# Designing a nanobody against a flavin reductase

The target is flavin reductase from Krasilnikovia cinnamomea.

Target sequence: MSGEHQAARPSWDCAACARPWPCDPAQERLATDTGGGTRLAVLMWTYLETYCSDRHDGPLGEVFERFIAWTRRSRAPRMPIGGPTPTRSGERAQA

Starting nanobody, numbered sequentially along the chain: QVQLVESGGALVQPGGSLRLSCAASGFTGDFFAARWYRQAPGKEREWVAGIAYIGGETKYEDSVKGRFTISRDDARNTVYLQMNSLKPEDTAVYYCAKLGLDLRGLVKEYWGQGTQVTVSS

In silico complex, binder last:
Amino acid sequence: MSGEHQAARPSWDCAACARPWPCDPAQERLATDTGGGTRLAVLMWTYLETYCSDRHDGPLGEVFERFIAWTRRSRAPRMPIGGPTPTRSGERAQA
Amino acid sequence: QVQLVESGGALVQPGGSLRLSCAASGFTGDFFAARWYRQAPGKEREWVAGIAYIGGETKYEDSVKGRFTISRDDARNTVYLQMNSLKPEDTAVYYCAKLGLDLRGLVKEYWGQGTQVTVSS
Repeated sequence: MSGEHQAARPSWDCAACARPWPCDPAQERLATDTGGGTRLAVLMWTYLETYCSDRHDGPLGEVFERFIAWTRRSRAPRMPIGGPTPTRSGERAQA
Repeated sequence: QVQLVESGGALVQPGGSLRLSCAASGFTGDFFAARWYRQAPGKEREWVAGIAYIGGETKYEDSVKGRFTISRDDARNTVYLQMNSLKPEDTAVYYCAKLGLDLRGLVKEYWGQGTQVTVSS
């Protein structure tokens, strides 16, 4: 059976470990696959939307913490941002 | 403060059509989903349809599938419910709800005041 940490729908428990998805391994994979930052955040908002659609009668108080809050702690670097890269040539690249 | 305003409710004969609108004002953030609910007299409010904004997924309660369509116009920050082949049992106050963040950063469902739909001969 797959060891992949994917959400089972409509429960949104992890199919591999049965913890609430995204579990720790899923979070690591999602951050790696997107590189973190805005791409990760947008992806996780898409999952939050789908979760709320599956659970339209459920409580909403913790969904932000579950799906979004951890993305601000992503291990993927935010750099470079078209901000100054300290290289020679005397000028900074801008995005 | 956030204000959602539904419009388009009317009296219509069975088999008729209506389009409901839900516009938001006073909100400067982004909503990420919207839902329509309805409540008939003496009954509990029930979910009718939902739309996810980024992914675009729509879902419908079984009794309205094929007859109702939820959609949105992002530029106008407005959500619609197209209601076709209306039946007397569709008679209800229809409520728009939109999901966004509150001032504390928690997910909240914002509600309108409702618009009356009456399907009667």

Every structure here, and every verdict on whether a mutation strengthens, weakens or maintains binding, comes from computation rather than measurement.

## The binding loops and the target's helices

Q: The first variant puts threonine in place of Ala52 and isoleucine in place of Gly55 in the binder's CDR2. Ala52 rests against the target's helical Glu49, to which Gly55 makes a backbone hydrogen bond. How does it compare with its parent, the starting nanobody?

A: It ranks higher and becomes the new parent. Both contacts remain, Thr52 adds a hydrogen bond to Glu49, and Ile55 reaches target Thr46. A hydroxyl suits a carboxylate and a larger side chain covers more surface, so either mutation could contribute.

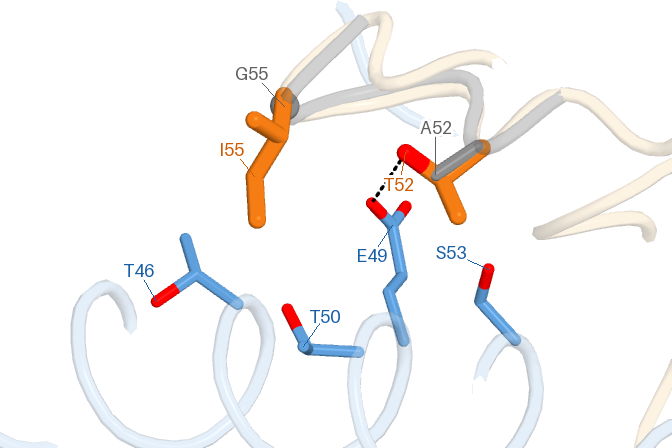
Threonine in place of Ala52 and isoleucine in place of Gly55, with old side chains gray, new ones orange, and target Thr46, Glu49, Thr50 and Ser53 blue. Each close-up shows one of several predicted models, with close polar atoms joined by dashes; a bond that most other predictions lack is treated as absent in the text.

Q: Binder Phe32, in CDR1, lies against target Leu48, Glu49 and Cys52, while Arg104 in CDR3 has no lasting contact. What happens with tyrosine in place of Phe32 and isoleucine in place of Arg104?

A: The variant ranks far lower and cannot be placed reliably on the target. Tyrosine's hydroxyl may be hard to bury there, but the mutations are not separated.

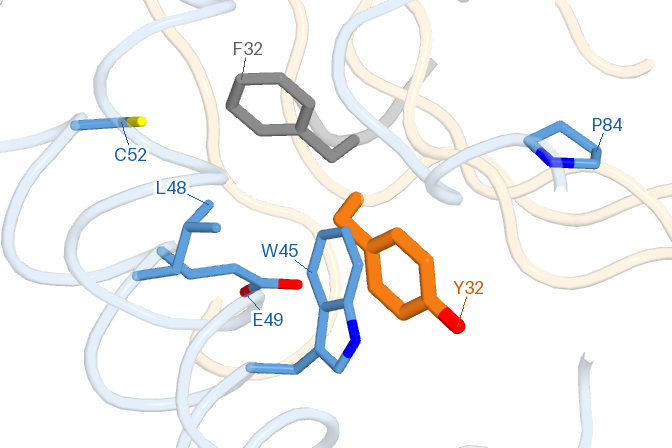
Tyrosine in place of Phe32, with target Trp45, Leu48, Glu49 and Cys52.

Q: Val107 in CDR3 touches target Leu60 and Val63, and Gly29 in CDR1 has no regular partner. What about phenylalanine in place of Gly29 with isoleucine in place of Val107?

A: The predicted effect is strongly negative, and no dependable binding arrangement emerges. Isoleucine might crowd the hydrophobic patch, or losing glycine might strain CDR1.

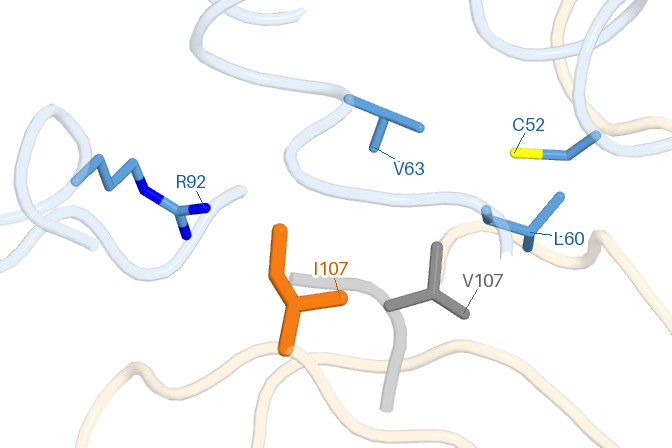
Isoleucine in place of Val107, overlaid on the parent's pose, with target Cys52, Leu60 and Val63.

## The rim of the interface

Q: Binder Ile55 touches target Thr46 and makes a backbone hydrogen bond to Glu49, whereas Asp30 in CDR1 has no consistent contact. How does the binder fare with serine in place of Asp30 and leucine in place of Ile55?

A: It ranks about level with the parent, which is kept. The binder shifts, but Leu55 reproduces isoleucine's contacts and Ser30 stays unengaged. Position 55 appears to accept either of these similar side chains.

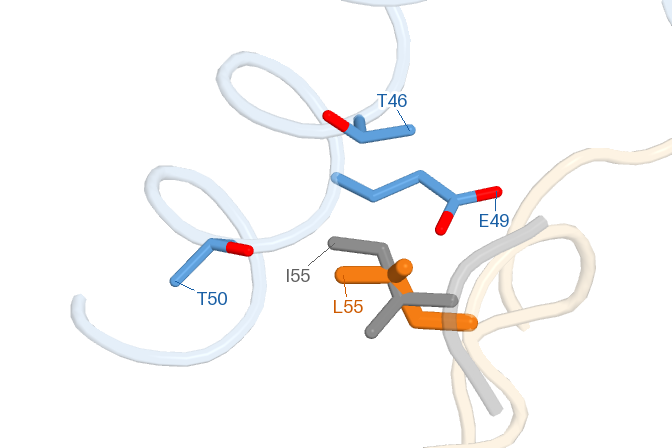
Leucine in place of Ile55, with target Thr46, Glu49 and Thr50.

Q: Asp102 in CDR3 makes no sustained contact with the target. What does tyrosine in place of Asp102 do?

A: This variant outperforms the parent in silico and is carried forward. Tyr102 finds no lasting partner either, so the contacts do not explain the gain.

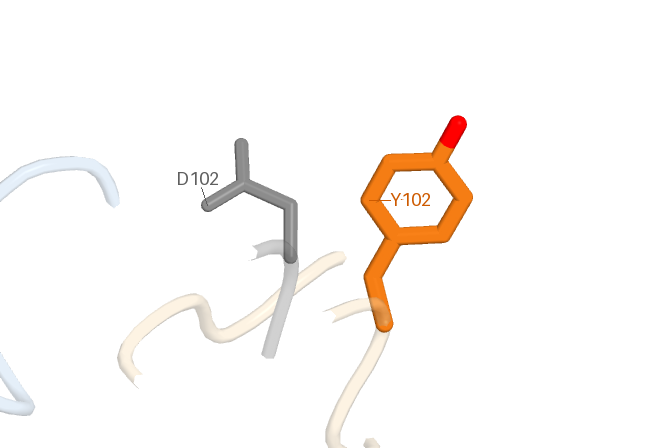
Tyrosine in place of Asp102, with no target residue near enough to draw.

Q: Tyr53 in CDR2 only grazes target Glu49. What follows from serine in place of Tyr53?

A: The variant ranks lower and is dropped, although the serine makes a backbone hydrogen bond to Glu49. Such a bond needs no particular side chain, and the aromatic ring may help support the loop.

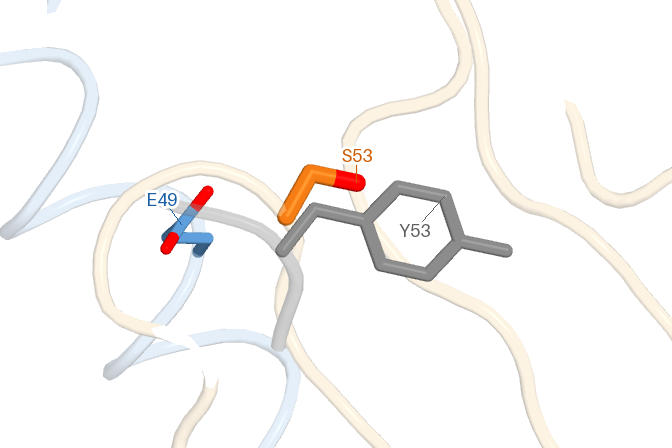
Serine in place of Tyr53, beside target Glu49.

Q: In CDR3, Leu103 has no stable contact and Glu109 just brushes target Leu60. What is the effect of valine in place of Leu103 and glutamine in place of Glu109?

A: The predicted effect is positive, and both mutations join the parent. Neither gains a contact, and binder Glu57 loses its salt bridge to target Arg9. Removing a charge near a leucine might help, but the contacts offer no clear explanation.

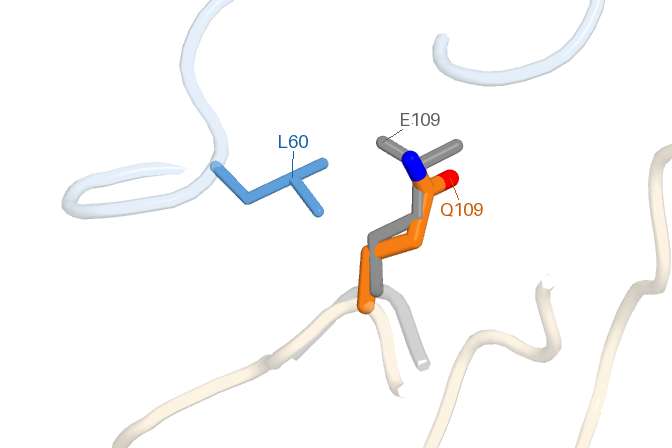
Glutamine in place of Glu109, beside target Leu60.

## CDR1 and CDR2 along the Glu49 helix

Q: Arg35 in CDR1 hydrogen-bonds to the backbone of target Cys52 and His56 and leans on His56. Binder Ile55 meets target Thr46 and Glu49. What comes of glycine in place of Arg35 and valine in place of Ile55?

A: The variant underperforms by a wide margin in silico, and its position on the target is uncertain. Glycine cannot replace arginine's long reach and hydrogen-bond donors, a plausible cause, though the shorter valine may also cost packing.

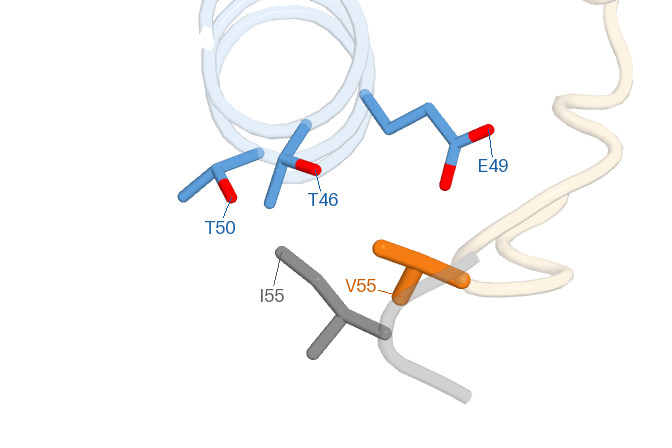
Valine in place of Ile55, with target Thr46, Glu49 and Thr50.

Q: Binder Phe32 now spans target Trp45, Leu48, Glu49 and Cys52. Ile54 in CDR2 covers target Trp45, Thr46 and Glu49, with a backbone hydrogen bond to the last. What about alanine in place of Phe32 and histidine in place of Ile54?

A: The modelled interface deteriorates sharply. Both new residues touch only Glu49, where His54 adds a hydrogen bond. The binder shifts, its Glu57 regains the salt bridge to target Arg9, and its Tyr53 loses a backbone bond to Glu49. The polar gains apparently cannot repay the lost hydrophobic packing.

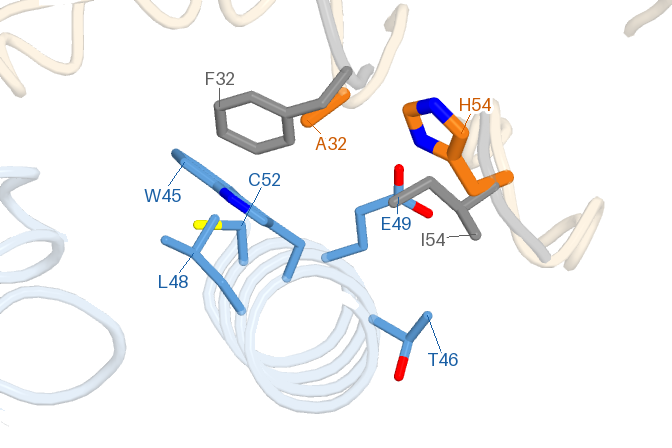
Alanine in place of Phe32 and histidine in place of Ile54, with target Trp45, Thr46, Leu48, Glu49 and Cys52.

Q: The parent still has Phe32 on that helical patch and Ile55 on target Thr46. How does it respond to valine in place of Phe32 and methionine in place of Ile55?

A: The variant ranks lower. In a shifted pose, Met55 keeps isoleucine's contacts, but Val32 reaches only target Trp45 and Glu49. Valine is hydrophobic yet probably too small to cover Leu48 and Cys52 as well.

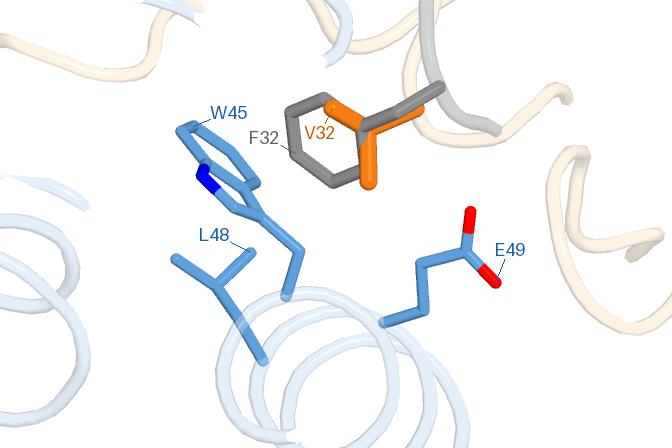
Valine in place of Phe32, with the parent overlaid on the new pose, near target Trp45, Leu48 and Glu49.

Q: Binder Thr52 hydrogen-bonds to target Glu49, and binder Tyr53 adds a backbone bond to it. What happens with asparagine in place of Thr52 and leucine in place of Tyr53?

A: The predicted effect is strongly negative, with no trustworthy placement of the binder. Asparagine can donate hydrogen bonds, but its geometry may not fit, and losing the neighbouring ring may disturb the loop further.

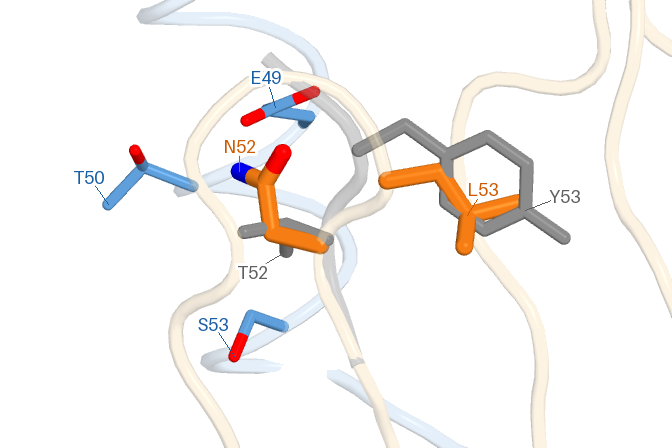
Asparagine in place of Thr52 and leucine in place of Tyr53, overlaid on the parent's pose, with target Glu49, Thr50 and Ser53.

Q: Binder Phe32 and Ile55 both contact target Glu49, the former also covering Trp45, Leu48 and Cys52 and the latter Thr46. What about aspartate in place of Phe32 and arginine in place of Ile55?

A: This variant ranks far below the parent and yields no reliable complex. Aspartate would bring negative charge onto a largely hydrophobic patch beside a glutamate, which is probably costly. Arginine's share is unknown.

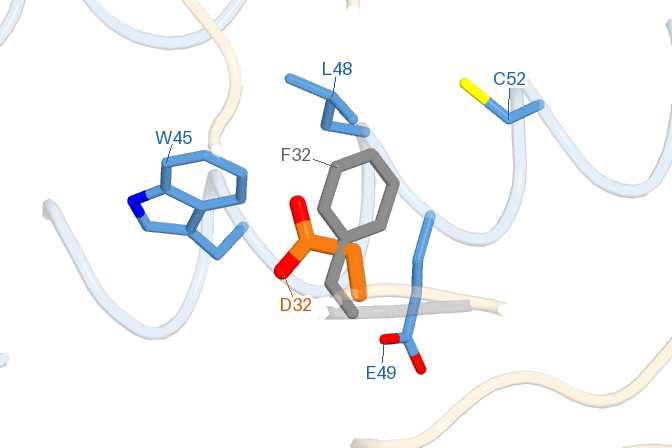
Aspartate in place of Phe32, overlaid on the parent's pose, with target Trp45, Leu48, Glu49 and Cys52.

Q: In CDR2, Gly56 lightly touches target Glu49, and Lys59 forms a salt bridge with target Asp54 near the target's positive Arg9. What results from arginine in place of Gly56 and glutamine in place of Lys59?

A: The variant underperforms heavily in silico, and its pose is unresolved. Glutamine would ease repulsion from Arg9 but give up the salt bridge, while arginine may not fit where glycine sat. Either could be responsible.

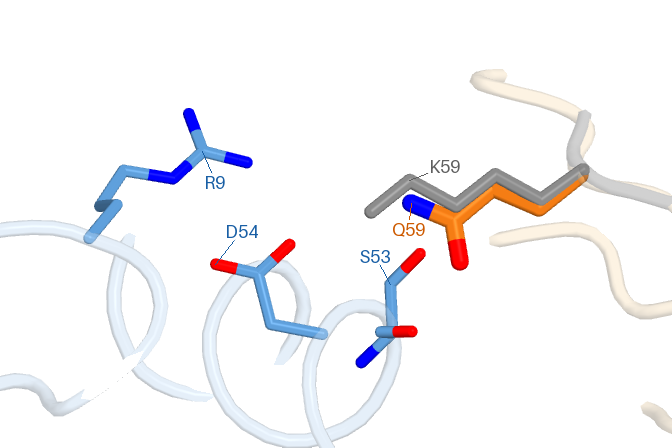
Glutamine in place of Lys59, overlaid on the parent's pose, with target Arg9, Ser53 and Asp54.

## The helix contacts and their CDR1 surroundings

Q: Binder Gly29 still has no regular target contact. What does phenylalanine in place of Gly29 do alone?

A: It ranks lower. Phe29 gains no lasting contact, so the cause may lie in loop shape. The earlier pairing with isoleucine in place of Val107 fell further, hinting that Ile107 carries its own cost, although the parents differ.

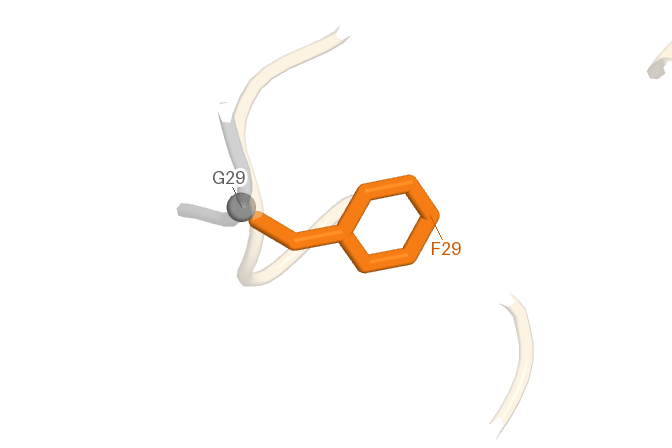
Phenylalanine in place of Gly29, with no target residue near enough to draw.

Q: Binder Thr52 both rests against target Glu49 and hydrogen-bonds to it. What happens with alanine in place of Thr52, restoring the starting residue?

A: The modelled interface deteriorates, so threonine stays. Ala52 still touches Glu49 but lacks the hydrogen bond. This isolates a benefit from threonine, most likely through its hydroxyl.

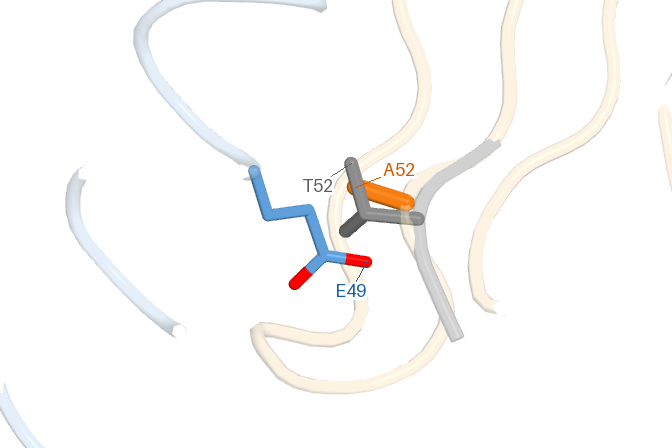
Alanine in place of Thr52, with the parent overlaid on the new pose, beside target Glu49.

Q: Ala33 in CDR1 has no consistent contact, while binder Ile55 meets target Thr46 and Glu49. How does the binder fare with leucine in place of Ala33 and leucine in place of Ile55?

A: The modelled interface improves, and this variant becomes the parent. The pose adjusts, Leu33 settles against target Cys52 and Ser53, and Leu55 keeps the existing contacts. Leu55 appeared earlier in a neutral variant, so Leu33's added packing is a plausible reason, though it is not tested alone.

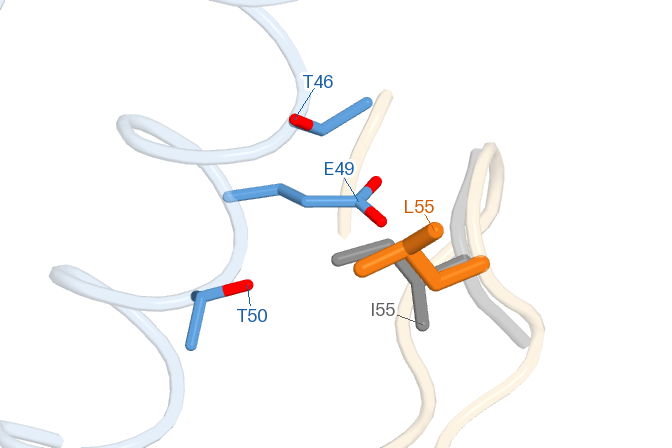
Leucine in place of Ile55, with the previous parent overlaid on the new pose, near target Thr46, Glu49 and Thr50.

Q: Gly26 in CDR1 makes no sustained target contact. What does aspartate in place of Gly26 do?

A: The predicted effect is about neutral, and the parent is kept. Asp26 also has no partner, consistent with a position outside the interface.

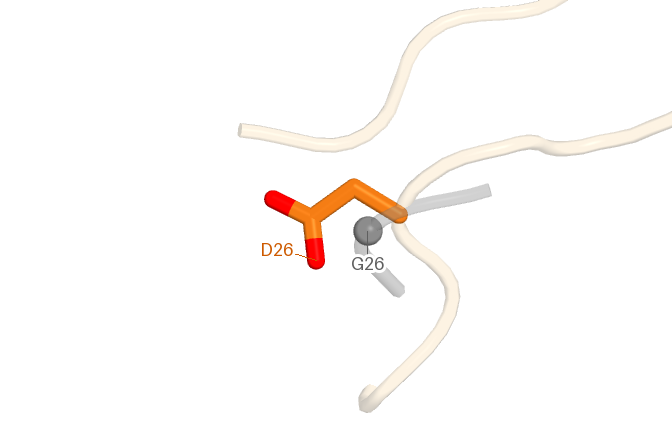
Aspartate in place of Gly26, with the parent overlaid on the new pose and no target residue near enough to draw.

## The whole interface

The best design combines threonine in place of Ala52, leucine in place of both Ala33 and Gly55, tyrosine in place of Asp102, valine in place of Leu103 and glutamine in place of Glu109. It ranks far higher than the starting nanobody, and its interface is predicted with confidence.

Final sequence: QVQLVESGGALVQPGGSLRLSCAASGFTGDFFLARWYRQAPGKEREWVAGITYILGETKYEDSVKGRFTISRDDARNTVYLQMNSLKPEDTAVYYCAKLGLYVRGLVKQYWGQGTQVTVSS

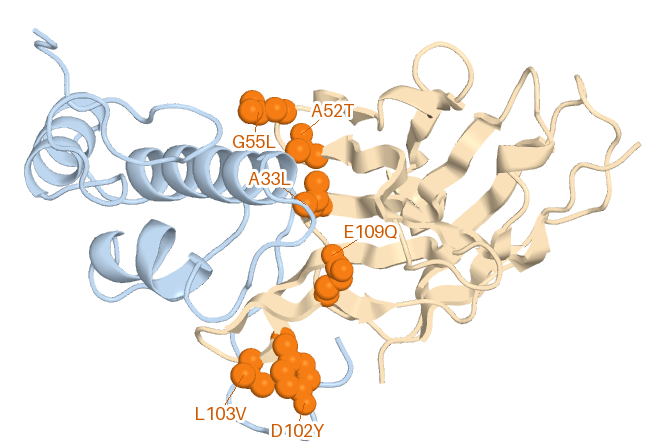
The final complex, with the target pale blue, the binder pale orange and side chains that differ from the start as orange spheres.

The predictions favor a binder that surrounds target Glu49 with hydrogen bonds and covers its helix with hydrophobic side chains. In CDR2, that means threonine at 52, tyrosine at 53, and aliphatic residues at 54 and 55, with backbone bonds from 53 through 55. In CDR1, they favor phenylalanine at 32 over target Trp45, Leu48 and Cys52, with leucine beside it at 33.

Around this core, the favored design keeps binder Arg35 bonded to the backbone of target Cys52 and His56, and binder Lys59 paired with target Asp54. Leu99, Leu101 and Val107 of CDR3 cover the target's hydrophobic Leu60, Val63 and Phe64. Binder Tyr102 and the pair Val103 and Gln109 are also favored, for reasons the contacts leave open.

The predictions argue against alanine at binder position 52, serine at 53 and phenylalanine at 29. Every variant that replaces binder Phe32, Arg35, Ile54, Gly56, Lys59 or Val107 also ranks lower, though each carries a second mutation. Trading hydrophobic coverage for an extra polar contact appears unfavorable on this surface.